# Side-chain preferences of a minibinder against FliW

A site that mixes exposed hydrophobic side chains with charged loops poses a double problem: a binder must cover the nonpolar surface while leaving the neighbouring polar groups a partner or access to water. The flagellar assembly factor FliW from Leptospirillum presents such a site, here paired with a helical minibinder of 93 residues.

Target sequence: MTIETTRFGTIPLDPERVLTFPEGVLGFPGLTRYLLLETGENSLFYWLQSVEEPSLAFVVMDPSELVPDYASRVLAVMPDKAFLGSDLSLMVVVTIPGEHMEEMTANLQGPLVVLTGDRTGKQFVLFDDDGWLRFPLFKGEQEKSAGASGDS

Starting binder sequence: PTIEERAYKKLLKYKKKFLKELKEIFRKYLYPGVDLDEAIEEIEDGATIEEVYERYGISDPEIERKFEDDKMQLMAKSFEKVLDILQRELRNN

Predicted complex (target, then binder):
């Protein structure tokens, strides 16, 4: 069984590897089935490819790579206690703005939480903290403007 | 320097290469006489590739199609290179 994708062409579809988000992912509530594709050996990033829309794929990453205690912070504020006793996998969507590639961000405010046993996931909305909505992967952009002008 | 600072430096180094390749695409498809260095400067100042093409690009369906093809190939290559830089610098220190 295969699916068509605009980025990867025709790829295998293993039904046992499909992740299901019954409520969809931000901006796409009607697209519920996804395939997680590796970007290379020892990947930090994955493609979350829609099974239903060939042109739609998200870049996702493990948020602990950016905030080491992210998982414990999410669990502390998790609105649904049913998730606390389960094996969970967390990922966040990364935005890569093309020709302004240094302005990459991760949405730490909206994690995708997957129950690993049944491969069902949900995107949660956490704190209204704008710093986490577009969390920069690179802090250097702000360092250019933060010269040591206060030295006396 | 932090891991993030090293990744940022490598990303900026790659961005210079990306802009050189984009300049060659612009050379093929923008009207003759357009100052290519100024066009690239507009990109560096925040313009999109599409905005620059709308301003200076040759208005012909066949040329527009070839531009889109070359642009898409460059963007796909850059996307993969950016991910490679991040993966190496964030995981391998």
């Amino acid at each position: 069984m295969t699916i068509e994708t605009t980025r990867f062409g025709t790829i295998p579809l293993d039904p046992e590897r499909v992740l299901t988000f019954p409520e969809g992912v931000l901006g796409f509530p009607g697209l519920t089935r996804y395939l997680l594709l590796e970007t290379g050996e020892n990947s930090l990033f994955y493609w979350l490819q829609s099974v239903e829309e060939p042109s739609l794929a998200f870049v996702v990453m493990d948020p602990s790579e950016l905030v080491p205690d992210y998982a414990s912070r999410v669990l502390a504020v998790m609105p649904d206690k049913a998730f606390l006793g389960s094996d969970l996998s967390l990922m966040v969507v990364v935005t890569i703005p093309g020709e302004h590639m240094e302005e990459m961000t991760a949405n730490l405010q909206g994690p995708l939480v997957v129950l690993t046993g049944d491969r069902t996931g949900k995107q949660f909305v956490l704190f209204d903290d704008d710093g986490w909505l577009r969390f920069p992967l690179f802090k250097g952009e702000q360092e250019k403007s933060a010269g040591a002008s206060g030295d006396s | 320097p932090t891991i993030e600072e090293r990744a940022y430096k490598k990303l900026l180094k790659y961005k210079k290469k990306f802009l050189k390749e984009l300049k060659e695409i612009f050379r093929k498809y923008l009207y003759p006489g357009v100052d290519l260095d100024e066009a690239i400067e507009e990109i560096e100042d925040g313009a999109t590739i599409e905005e620059v093409y709308e301003r200076y690009g040759i208005s012909d369906p066949e040329i527009e199609r070839k531009f889109e093809d070359d642009k898409m190939q460059l963007m796909a290559k850059s996307f993969e290179k950016v991910l490679d830089i991040l993966q190496r610098e964030l995981r391998n220190n």

All structures are computed predictions, and all outcomes are calculated from the modelled interface rather than measured. Each mutant is compared with the parent sequence, meaning the highest-ranked design up to that point.

## Helix 1 and the edges of the interface

The first mutant changes binder Glu4 to Met in helix 1, where the glutamate has no stable contact with FliW. It ranks higher and becomes the parent sequence. Met4 lies against target Leu137 and Phe138, and the adjacent binder Glu5 gains a salt bridge to target Lys144. A flexible nonpolar side chain probably suits this hydrophobic patch better than a carboxylate does.

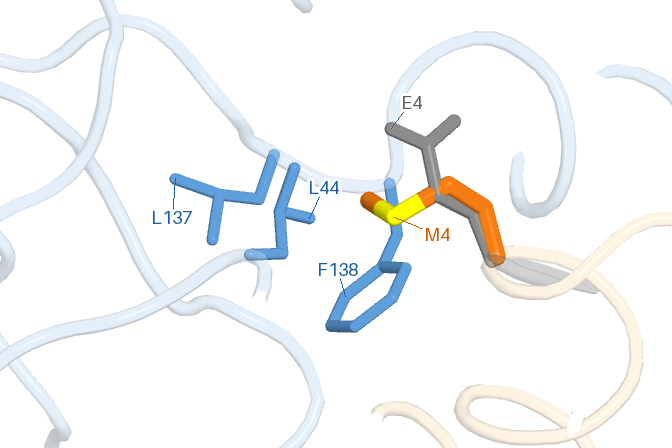
Glu4 to Met near target Leu44, Leu137 and Phe138, with the old binder laid onto the new pose and the old side chain gray, the new one orange and target residues blue. Only one of the repeated predictions is pictured each time, with dashes for its possible hydrogen bonds; the text goes by what most predictions agree on, which may be fewer bonds.

Binder Ala47, a loop residue whose backbone hydrogen bonds to target His100, is changed to Gly. The ranking is essentially unchanged, and Ala47 stays. Glycine makes the same backbone bond, which suggests that the methyl group adds little.

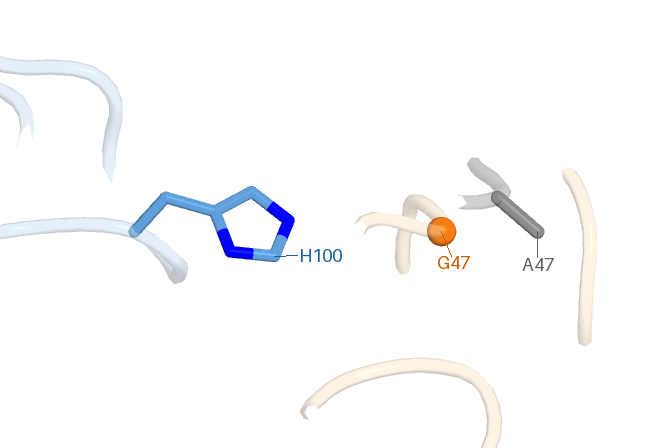
Ala47 to Gly, shown with target His100.

In helix 4, Arg91 to Tyr replaces a binder residue that only grazes target Thr39, Gly40 and Glu41. The model finds this mutant about as likely to bind as the parent sequence, which is retained. The tyrosine finds no lasting partner, so a marginal contact appears to be lost at little cost.

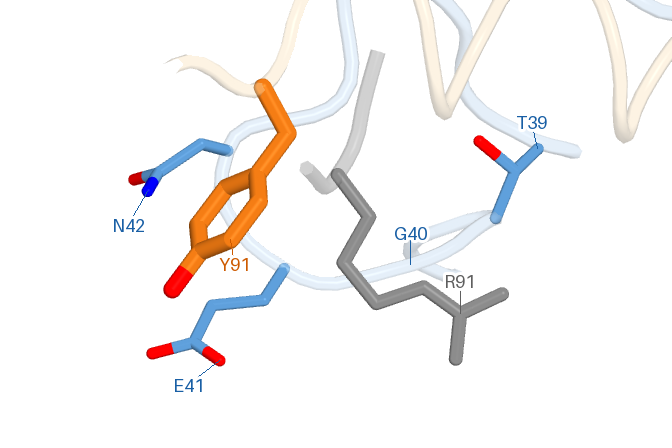
Arg91 to Tyr beside target Thr39, Gly40, Glu41 and Asn42.

Binder Leu11 in helix 1 rests against target Met104 and Phe138, and the next mutation is Leu11 to Asp. This mutant ranks far lower and is discarded. No reliable pose is predicted, so its contacts cannot be described. The likely cause is that aspartate removes nonpolar packing and introduces a charge that is costly to shield from water.

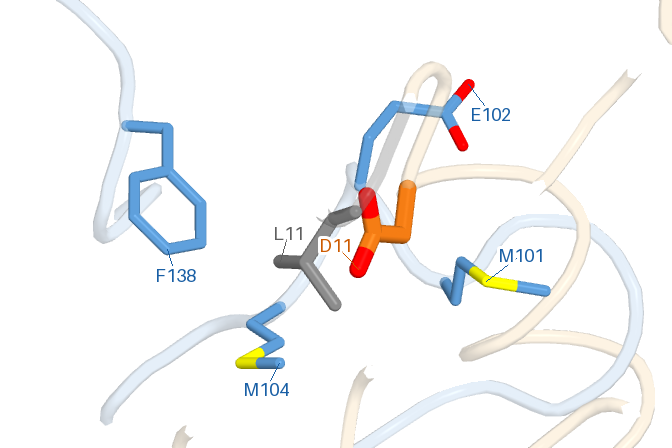
Leu11 to Asp, with the mutant laid onto the earlier pose among target Met101, Glu102, Met104 and Phe138.

Thr2 to Ile alters the binder's N-terminal loop, where threonine makes only glancing contact with target Glu141. The mutant ranks about level and is not kept. Ile2 has no persistent contact with the target, consistent with a position outside the working interface.

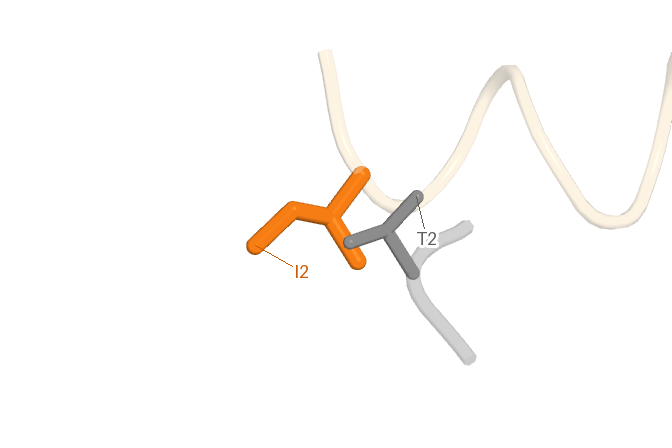
Thr2 to Ile, with the old binder laid onto the new pose and no target residue near enough to draw.

Met4 to Arg exchanges the binder side chain that lies against target Leu137 and Phe138. By the model, the mutant is more likely to bind, and Arg4 is carried forward. It still touches Phe138 and adds a hydrogen bond to the backbone of target Glu65. Elsewhere, binder Glu5 and Leu90 gain backbone hydrogen bonds with target Glu141 and Leu44, respectively. Arginine plausibly serves two purposes, packing with its long stem while presenting a positive, hydrogen-bonding tip to acidic surroundings.

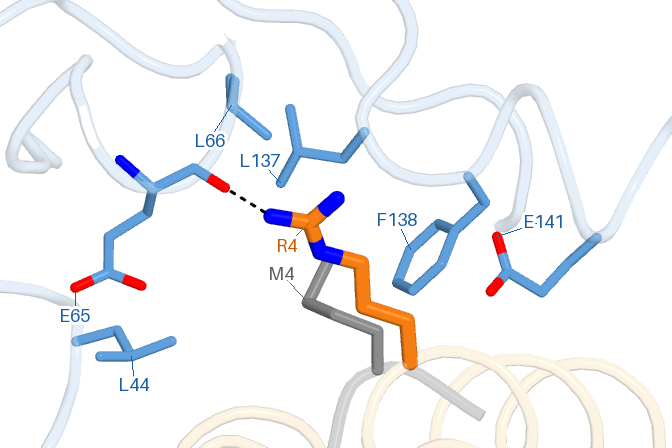
Met4 to Arg among target Leu44, Glu65, Leu137, Phe138 and Glu141.

Binder Gln87 in helix 4 touches target Thr39 and Gly40 and hydrogen bonds to the Thr39 backbone. Changing Gln87 to His leaves the ranking much as it was, so the glutamine remains. His87 sits against target Gly40 and Glu41 without that bond, while binder Arg91 gains a salt bridge to target Glu65 and binder Leu90 loses its bond to target Leu44. These gains and losses may roughly cancel.

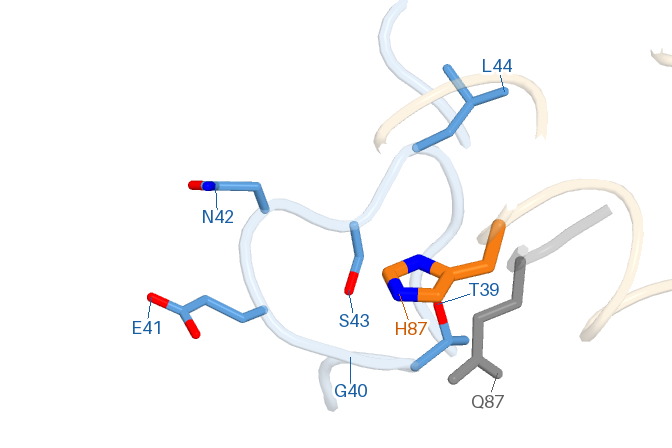
Gln87 to His along the target segment from Thr39 to Leu44.

The mutation Arg4 to Asp replaces the binder residue that reaches target Phe138 and the Glu65 backbone. The mutant is predicted to be far less likely to bind, and Arg4 is retained. Asp4 holds no stable contact, the binder shifts on the target, and binder Glu5 and Gln87 lose hydrogen bonds. A short acid probably cannot pack against Phe138 and may be repelled by target Glu65 and Glu141. This reading also fits glutamate ranking below methionine and arginine here.

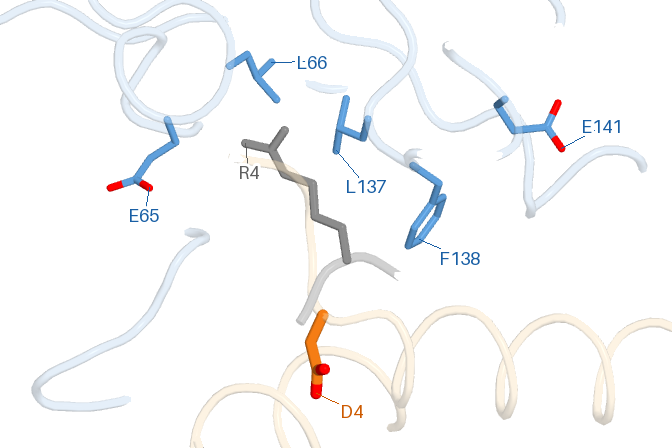
Arg4 to Asp, shown with target Glu65, Leu66, Leu137, Phe138 and Glu141.

## The central surface around target Ile96 and Met101

Phe18 to Arg changes a helix 1 residue of the binder that covers target Glu99 and Met101. The mutant falls far below the parent sequence and is dropped. Arg18 touches target Gly98 and Met101 and hydrogen bonds to the Gly98 backbone, but other bonds disappear, including the one from binder Ala47 to target His100. The new polar contact apparently cannot replace the fit of the aromatic ring, even beside an acidic residue.

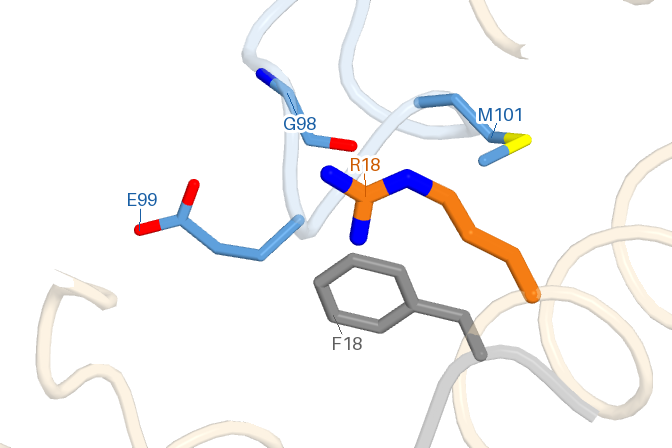
Phe18 to Arg against target Gly98, Glu99 and Met101.

Binder Leu86 in helix 4 nestles among target Phe45, Met104 and Phe138. With Leu86 to Val, the modelled likelihood of binding hardly moves, and leucine is kept. Valine reaches the same residues, suggesting that this patch tolerates a somewhat smaller nonpolar side chain.

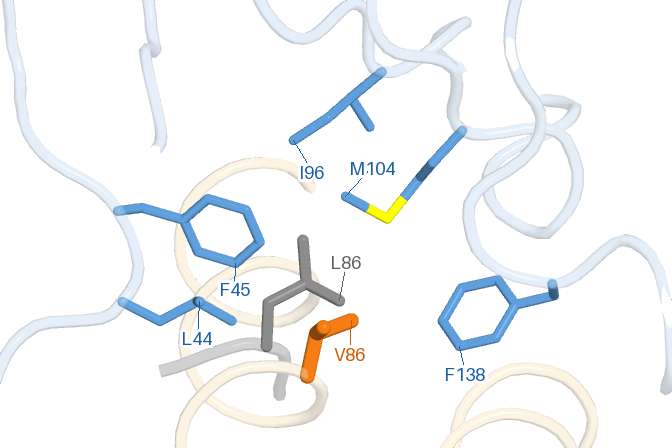
Leu86 to Val among target Leu44, Phe45, Ile96, Met104 and Phe138.

On the same binder helix, Phe79 to Asp replaces a ring that contacts target Arg7, Trp47 and Ile96. This mutant ranks far higher and becomes the parent sequence. Asp79 keeps only the contact with Ile96, so its direct contacts do not explain the gain. Farther away, binder Arg4 trades its bond to target Glu65 for one to the Leu137 backbone and a salt bridge with Glu141, and binder Leu11 meets target Met101. A smaller side chain may let the binder settle differently, and a negative charge may be favorable near target Arg7.

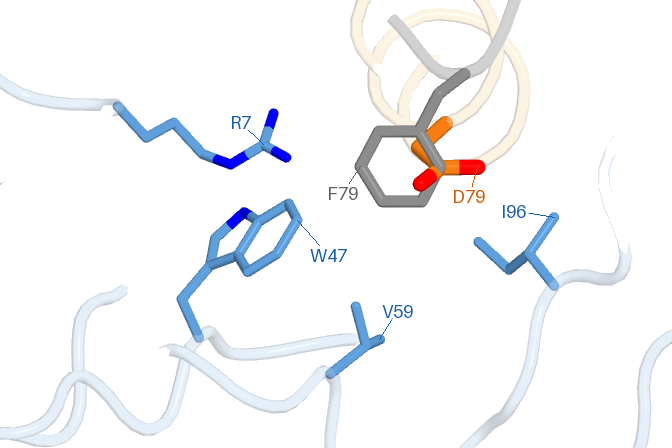
Phe79 to Asp, shown with target Arg7, Trp47, Val59 and Ile96.

## The target's acidic loop and terminal regions

Glu50 to Arg reverses a charge in binder helix 3, where the glutamate lies close to the similarly charged target Glu99. The result is a lower rank, and Glu50 stays. Arg50 forms no lasting contact, and binder Lys15 loses its hydrogen bond to the Glu99 backbone. That loss may contribute, and removing an apparent repulsion does not by itself create a salt bridge.

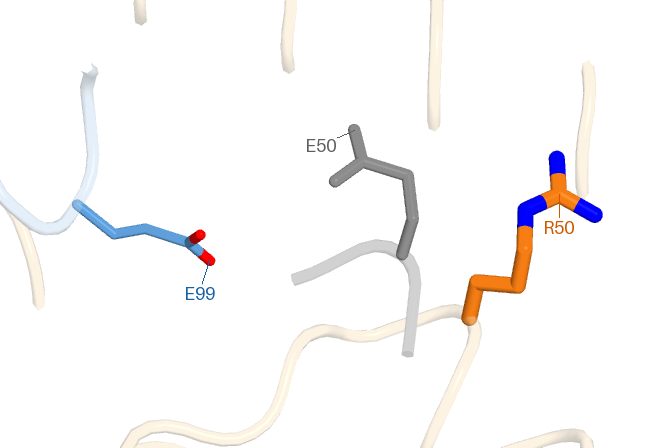
Glu50 to Arg near target Glu99.

Binder Leu12 in helix 1 leans on target Glu102. Mutating Leu12 to Phe makes binding far less likely, by the model, and the mutation is not adopted. The ring has no stable target contact. The salt bridge from binder Arg4 to target Glu141 is also lost, as is the backbone bond from binder Gly46 to target His100. The bulkier residue may disturb how helix 1 is seated, with effects beyond its own position.

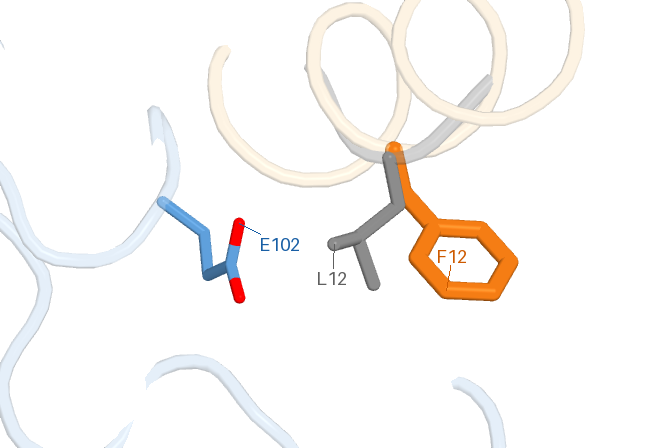
Leu12 to Phe beside target Glu102.

The next mutant combines Tyr8 to Phe in binder helix 1 with Ala76 to Tyr in helix 4. Tyr8 lies against target Glu102, Phe138, Glu141 and Gln142, whereas Ala76 scarcely reaches target Arg7. The double mutant ranks higher, and both mutations enter the parent sequence. Phe8 preserves the contacts of the tyrosine, while Tyr76 meets target Thr6 and Arg7 and hydrogen bonds to Thr6. Binder Asp79 gains contact with target Trp47, although binder Glu80 loses a salt bridge to Arg7. The added surface at position 76 is a plausible contributor, but neither mutation is tested alone, so the gain can be assigned only to the pair.

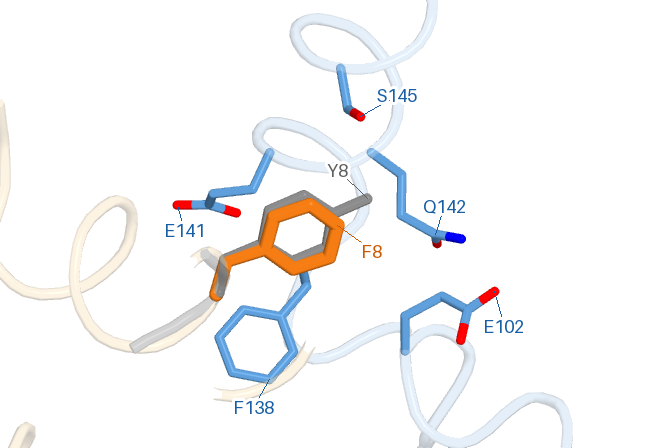
Tyr8 to Phe among target Glu102, Phe138, Glu141, Gln142 and Ser145.

Phe8 to His alters the binder ring that contacts target Glu102, Phe138, Glu141 and Gln142. The model rates this mutant less likely to bind, and Phe8 is retained. His8 touches only target Phe138 and Lys139, and binder Arg4 and Glu5 lose their salt bridges to target Glu141 and Lys144. The smaller, more polar ring probably supports this stretch of the target less well than the six-membered ring of phenylalanine or tyrosine.

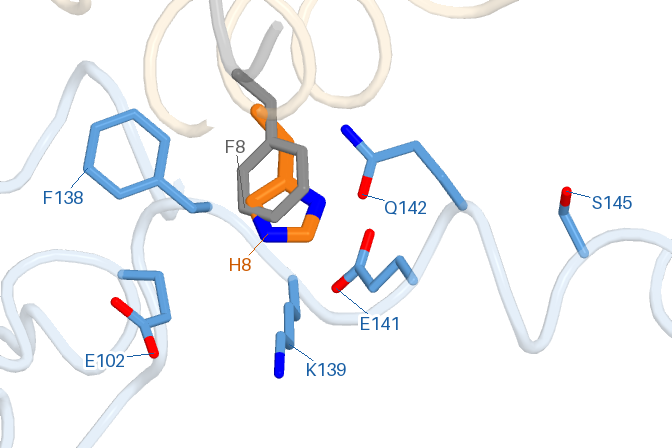
Phe8 to His, shown with target Glu102, Phe138, Lys139, Glu141 and Gln142.

## The interface as a whole

The best design overall carries Glu4 to Arg, Tyr8 to Phe, Ala76 to Tyr and Phe79 to Asp. It ranks far higher than the starting binder, and its interface is predicted with confidence. In this complex, binder Asp79 forms a salt bridge with target Arg7, which supports the idea that an acid suits that position.

Final binder sequence: PTIRERAFKKLLKYKKKFLKELKEIFRKYLYPGVDLDEAIEEIEDGATIEEVYERYGISDPEIERKFEDDKMQLMYKSDEKVLDILQRELRNN

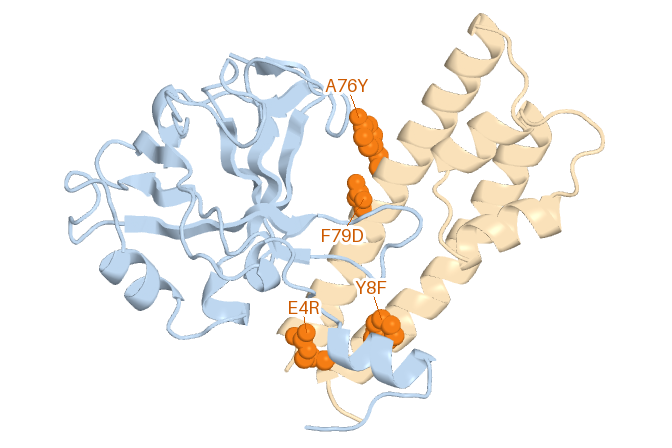
The whole final complex, with FliW pale blue, the binder pale orange and the side chains that differ from the start as orange spheres.

The predictions favor a nonpolar center built from binder helices 1 and 4. Binder Leu11 and Phe18 cover target Met101, with Leu11 also reaching Phe138, and the charged replacement tested at each ranks far lower. Binder Val82, Leu83 and Leu86 cover the patch that includes target Phe45, Ile96 and Met104, and position 86 accepts either leucine or valine. A six-membered aromatic ring is favored at binder position 8, and leucine over phenylalanine at position 12.

Around this center, the model favors polar groups matched to their local partners. These are a long, positive side chain at binder position 4 near target Glu141, and aspartate at position 79 near target Arg7. Tyrosine at binder position 76, tested only together with Phe8, extends the interface to target Thr6. The binder loop holds target His100 through backbone bonds, with alanine or glycine serving at position 47, and the mutations tested at positions 2, 87 and 91 make little difference.

The predictions argue against an acid at binder position 4 or 11, histidine at 8, phenylalanine at 12, and arginine at 18 or 50. Although the site is rich in glutamate, added positive charge is favored in these mutants only at position 4, where the side chain both packs against the target and reaches a polar partner.